The target was a family I36 peptidase inhibitor from Streptomyces.

Target sequence: MSVRTLRKAAATLTASLTLAGGAVVAGGGTANAATCYGGAAYFSGETNYYPSSGTYVTTSRCNDINIKVANLIVTPSRKVKVCFYKSNGALNYCQSNYTTTYGSWTVVATDVKDGTRFRFAFESKAWVQAYRAA

Starting minibinder sequence: NKKIIKILEDLKAKVEENIAIAERILKNNPELVAAAKAGLGDGDGDEARQIRETKALMEDLEQLKIMRIILEILIKILESQ

Every structure and outcome below was computed, and none was measured in a laboratory.

The first step put serine in place of Asn18, a residue in the binder's first helix that shared a backbone hydrogen bond with the target's Tyr131. The variant came out behind in the prediction, so asparagine stayed. Serine kept that hydrogen bond, although the binder shifted on the target, and the contacts alone did not explain the setback.

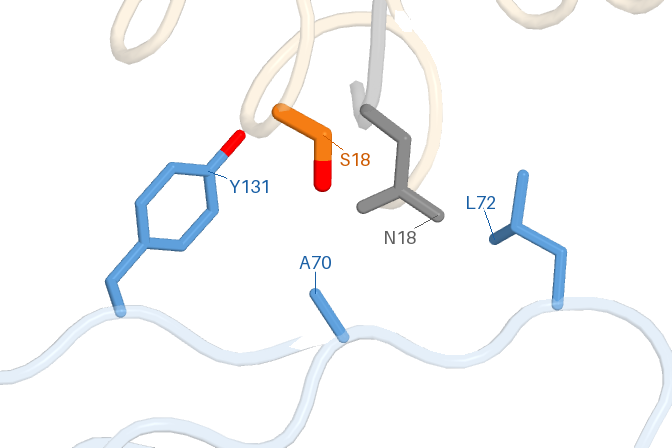
Serine in place of Asn18, with the old side chain in gray, the new one in orange, and the target's Ala70, Leu72 and Tyr131 in blue. Here and below, any dashes link polar atoms that lie close in one sampled model; the text goes by what most predictions agree on, which may be fewer bonds.

The second step tried tyrosine in place of Glu53, in the binder's third helix. The glutamate lay against the target's Tyr42, hydrogen-bonded to its Tyr56 and formed a salt bridge with its Arg132. This swap was predicted to diminish binding greatly and was dropped. The variant could not be placed reliably on the target, perhaps because a bulky, neutral ring could not replace the charge pairing.

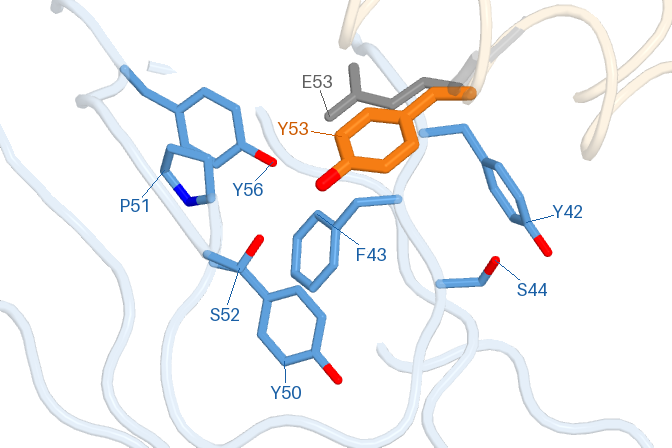
Tyrosine in place of Glu53, overlaid on the earlier pose near the target's Tyr42, Phe43 and Tyr56.

The third step combined isoleucine in place of Asn28 with tryptophan in place of Leu57. Asn28, in the binder's first helix, only grazed the target's Gly38, while Leu57, in the third, rested on the target's Tyr42. The pair fell far behind the starting design in the prediction, with no dependable arrangement of the complex. Tryptophan may have crowded Tyr42, but neither swap was tested alone.

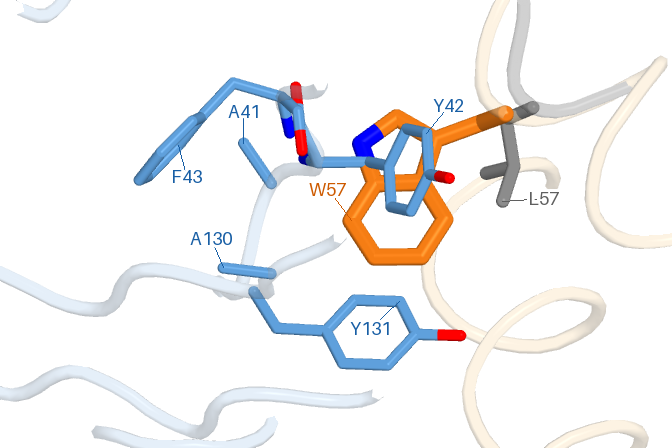
Tryptophan in place of Leu57, overlaid on the earlier pose near the target's Ala41, Tyr42 and Tyr131.

The fourth step placed arginine at binder position 53, where glutamate had engaged the target's Tyr42, Tyr56 and Arg132. It was predicted to be very harmful. The binder's position became uncertain, plausibly because a positive side chain now faced the positive Arg132, turning an attraction into a repulsion.

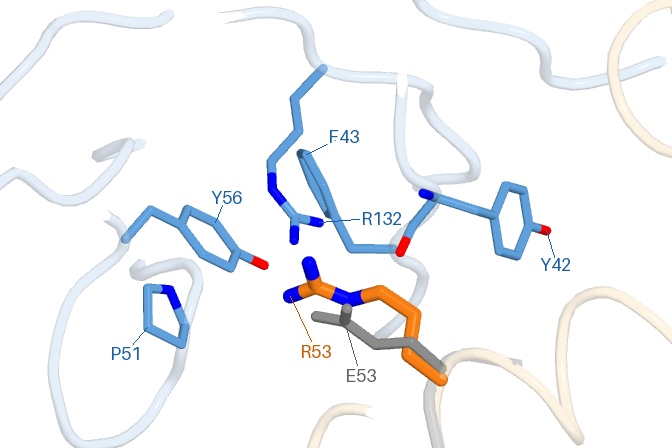
Arginine in place of Glu53, overlaid on the earlier pose near the target's Tyr42, Tyr56 and Arg132.

The fifth step used methionine in place of Glu53, the binder's salt-bridge partner for the target's Arg132. Predicted binding fell sharply, and no trustworthy pose emerged. Methionine is flexible and uncharged, so bulk or repulsion alone seemed unlikely to account for the results at this position. The simpler inference was that the carboxylate itself mattered.

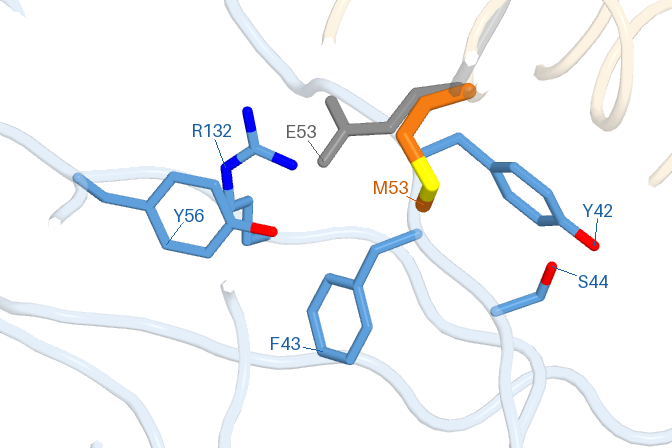
Methionine in place of Glu53, superimposed on the earlier pose with the target's Tyr42, Tyr56 and Arg132.

In the sixth step, the binder carried lysine in place of Glu53, again opposite the target's Tyr42, Tyr56 and Arg132. This variant came out far behind in the prediction and had no well-defined placement. Like arginine, lysine removed the negative charge and probably brought a positive one close to Arg132.

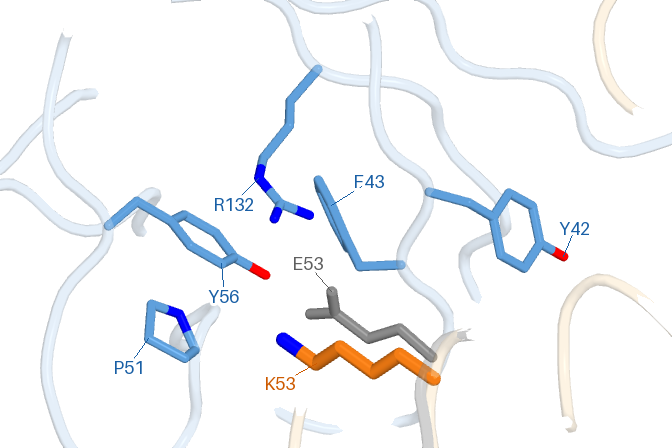
Lysine in place of Glu53, superimposed on the earlier pose with the target's Tyr42, Tyr56 and Arg132.

The seventh step paired phenylalanine in place of Glu31 with isoleucine in place of Glu53. Glu31, in the binder's second helix, had no lasting contact with the target, whereas Glu53 held its polar links to the target's Tyr56 and Arg132. Together the swaps were predicted to be very harmful, leaving the geometry of the complex unresolved. Losing Glu53 was a likely cause, although a contribution from position 31 could not be excluded.

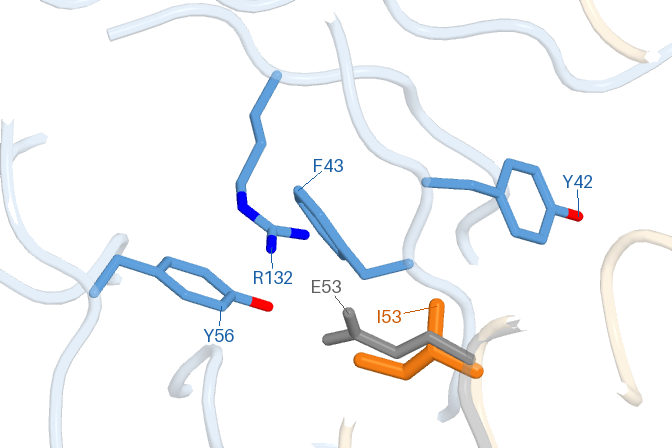
Isoleucine in place of Glu53, laid onto the earlier pose beside the target's Tyr42, Tyr56 and Arg132.

The eighth step introduced histidine in place of Arg49 and glycine in place of Glu53. One turn from the glutamate in the binder's third helix, Arg49 leaned on the target's Pro51 and Tyr56, hydrogen-bonded to the backbone of its Thr55, and sat near its similarly charged Arg132. The prediction put this variant far behind, and the starting sequence remained the best design so far.

His49 still met Pro51 and Tyr56 and bonded to the backbone of the target's Ser53, but Gly53 scarcely reached the target's Tyr42. The binder's Asp44 gained a hydrogen bond to that same serine, its Ala56 settled against Tyr42, and its Ile25 lost contact with the target's Ala41. The new contacts apparently could not repay the loss of the glutamate's interactions, though the swaps were not separated.

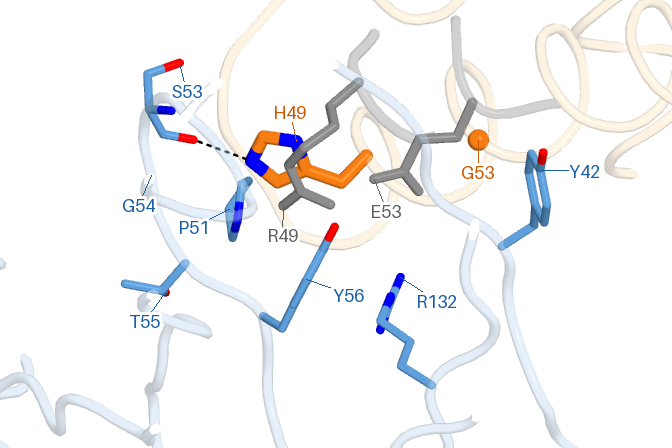
Histidine in place of Arg49 and glycine in place of Glu53, with the target's Tyr42, Pro51, Ser53, Tyr56 and Arg132.

The ninth step put histidine in place of Glu17, which formed a salt bridge from the binder's first helix to the target's Lys68. The swap was predicted to diminish binding greatly and was set aside. Histidine only brushed Lys68, the binder moved, and its Asn18 lost the backbone hydrogen bond with the target's Tyr131. The charge pair had probably helped hold this helix in position, a role poorly suited to a mostly neutral ring.

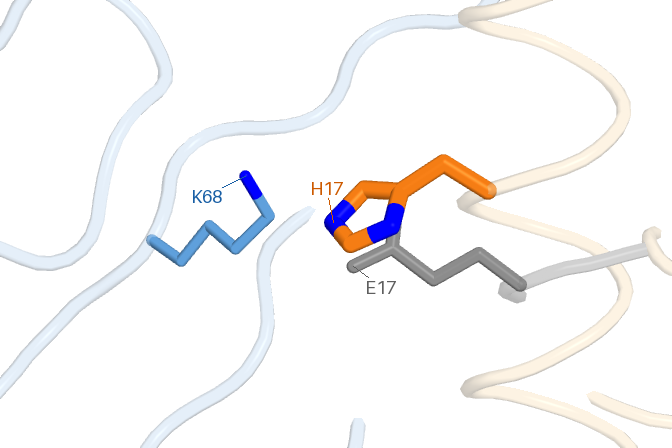
Histidine in place of Glu17, beside the target's Lys68.

The tenth step tried glutamate in place of Lys14, a first-helix residue of the binder that made only glancing contact with the target's Thr75. This variant came out ahead in the prediction and became the best design so far. In a shifted pose, Glu14 hydrogen-bonded to Thr75, and the binder's Asn18 gained a hydrogen bond to the target's Lys68. These bonds may have helped, as may removing a positive charge from the neighborhood of Lys68.

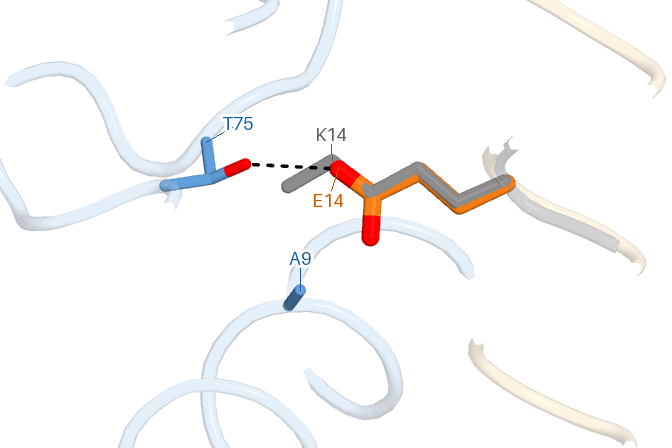
Glutamate in place of Lys14, with the old binder laid onto the new pose near the target's Ala9 and Thr75.

With Glu14 carried forward, the eleventh step put tryptophan in place of Ile21, which nestled against the target's Lys68 and Tyr131 from the binder's first helix. The swap was predicted to be harmless but offered no advantage, so isoleucine stayed. Tryptophan kept those contacts and also reached the target's Tyr37 and Trp105, while the binder's Asn18 lost its hydrogen bond to Lys68. The added aromatic packing and the lost bond may have cancelled out.

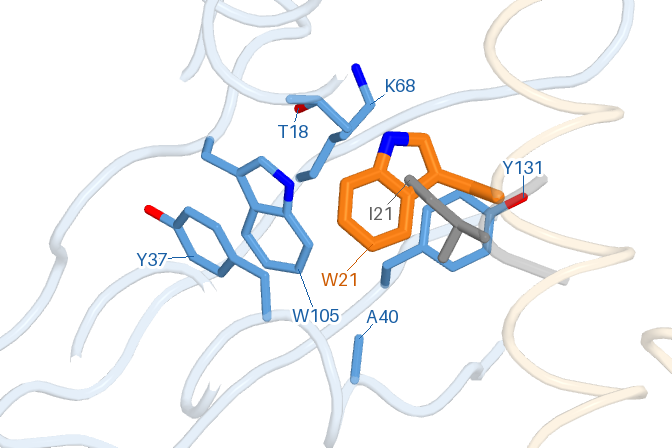
Tryptophan in place of Ile21, among the target's Tyr37, Lys68, Trp105 and Tyr131.

The twelfth step joined asparagine in place of Glu14 with glutamine in place of Met67. The binder's Glu14 had bonded to the target's Thr75, and Met67, in its third helix, had just skimmed the target's Leu72. The combination was predicted to boost binding, and both swaps entered the best design so far.

As the pose adjusted, Gln67 came to rest on Leu72 and the binder's Asn18 packed against the target's Tyr131. Asn14 made only faint contact with the target's Lys68, Thr75 and Gly103, suggesting that the Thr75 bond was dispensable. Closer packing was a plausible reason for the gain, but neither swap could be credited alone.

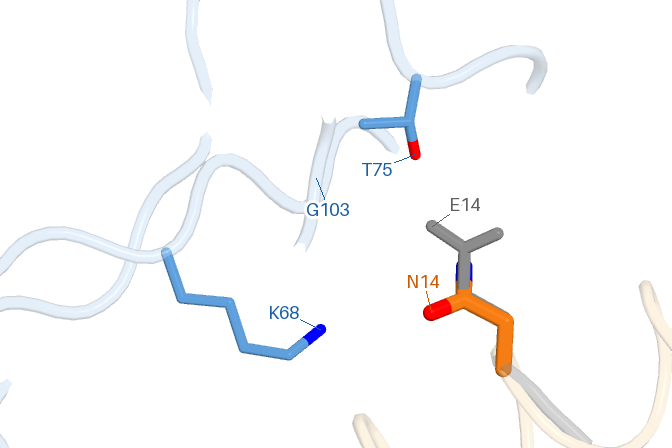
Asparagine in place of Glu14, with the old binder laid onto the new pose near the target's Lys68, Thr75 and Gly103.

The thirteenth step brought aspartate in place of Ile25 and glutamate in place of Ile69. From the binder's first helix, Ile25 covered the target's Ala40, Ala41 and Tyr131, while Ile69, in the third helix, had no consistent target contact. Predicted to be very harmful, the pair was discarded. No reliable pose remained. Burying a charge against a nonpolar patch was probably costly, although Glu69 might also have disturbed the binder's own fold.

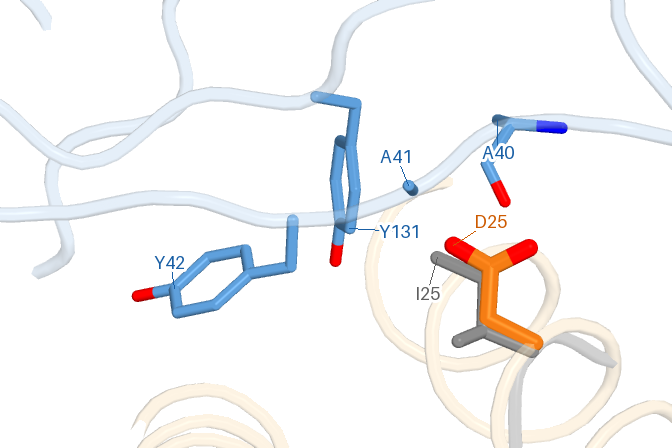
Aspartate in place of Ile25, overlaid on the earlier pose near the target's Ala40, Ala41 and Tyr131.

The fourteenth step set methionine in place of Gln63, which lay against the target's Leu72 from the binder's third helix. The variant came out about level in the prediction and was not kept. Methionine also met Leu72, and in the shifted pose the binder's Ile21 reached the target's Trp105. Making position 63 more hydrophobic seemed to add little.

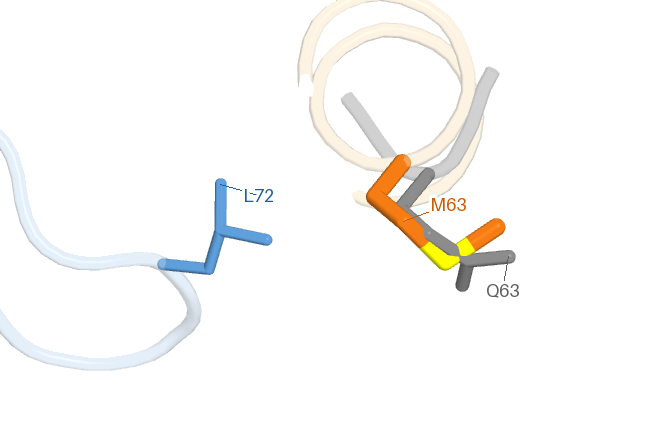
Methionine in place of Gln63, beside the target's Leu72.

The fifteenth step put phenylalanine in place of Leu64, another third-helix residue of the binder in contact with the target's Leu72. This swap was predicted to be helpful and gave a new best design so far. The ring lay on the target's Ala70 instead, and the binder repositioned. Its Asn18 gained a hydrogen bond to the Ala70 backbone, its Ala22 formed a backbone hydrogen bond with the target's Tyr131, and its Leu57 packed against that tyrosine. The larger side chain may thus have improved how both helices sat on the target.

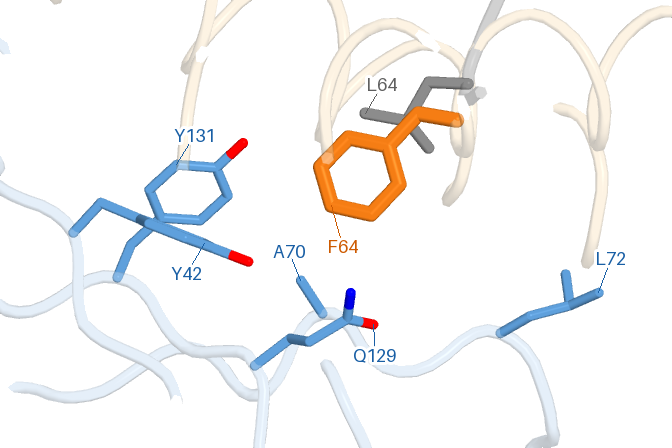
Phenylalanine in place of Leu64, with the target's Ala70, Leu72, Gln129 and Tyr131.

The sixteenth step tried tryptophan in place of the binder's Asn14, which by then hydrogen-bonded to the target's Lys68. Predicted binding was essentially unchanged, so asparagine remained. In an altered pose, tryptophan spread over the target's Ala70, Asn71 and Leu72 and bonded to the backbone of its Gly103. The binder's Glu17 traded packing against Lys68 for a salt bridge, while its Leu57 lost contact with the target's Tyr131. Gains and losses apparently balanced.

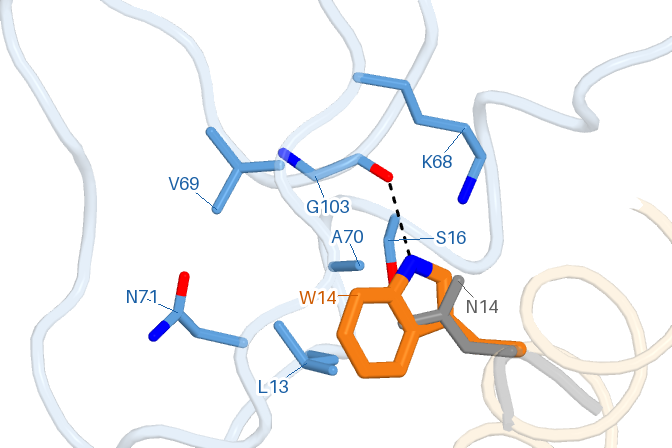
Tryptophan in place of Asn14, with the old binder laid onto the new pose near the target's Lys68, Ala70, Asn71 and Gly103.

The best design overall came from the fifteenth step, with asparagine in place of Lys14, phenylalanine in place of Leu64 and glutamine in place of Met67. It came out far ahead of the start in the prediction, with a confidently modelled interface.

Final sequence: NKKIIKILEDLKANVEENIAIAERILKNNPELVAAAKAGLGDGDGDEARQIRETKALMEDLEQFKIQRIILEILIKILESQ

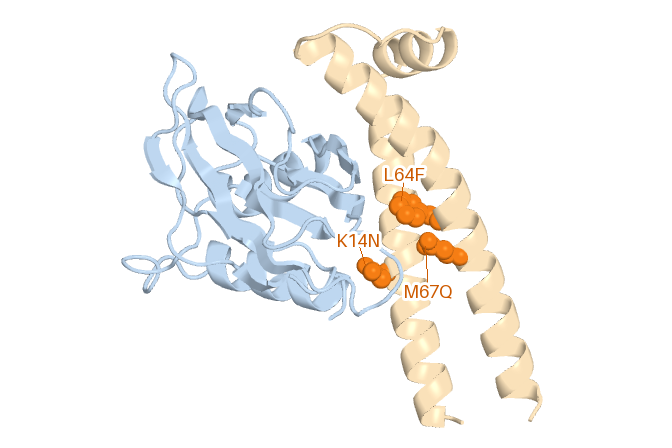
The whole final complex, with the target in pale blue, the binder in pale orange, and side chains that differ from the start as orange spheres.

For this target, the predictions favored a binder whose first and third helices combined well-placed acids with nonpolar packing. The clearest preference was for glutamate at binder position 53, facing the target's Tyr42, Tyr56 and Arg132. Glutamate was also much preferred to histidine at position 17, beside the target's Lys68, although it only packed there in the final design. Asparagine at 18 supplied hydrogen bonds to the target's Lys68, Ala70 and Tyr131. The binder's Asp60, never varied, bonded to the target's Tyr42 and Gln129.

Around these polar contacts, the favored design used hydrophobic residues at 21, 25 and 57 against the target's Tyr131 and the surrounding surface, phenylalanine at 64 over its Ala70, and glutamine at 67 against its Leu72. Binder position 14 accepted varied replacements for lysine, and 63 accepted glutamine or methionine, while the extra contacts of tryptophan at 14 or 21 brought no predicted gain. The predictions argued most strongly against giving up the glutamates at 53 and 17 and, on the less certain evidence of paired swaps, against a charge at 25 or a very bulky ring at 57.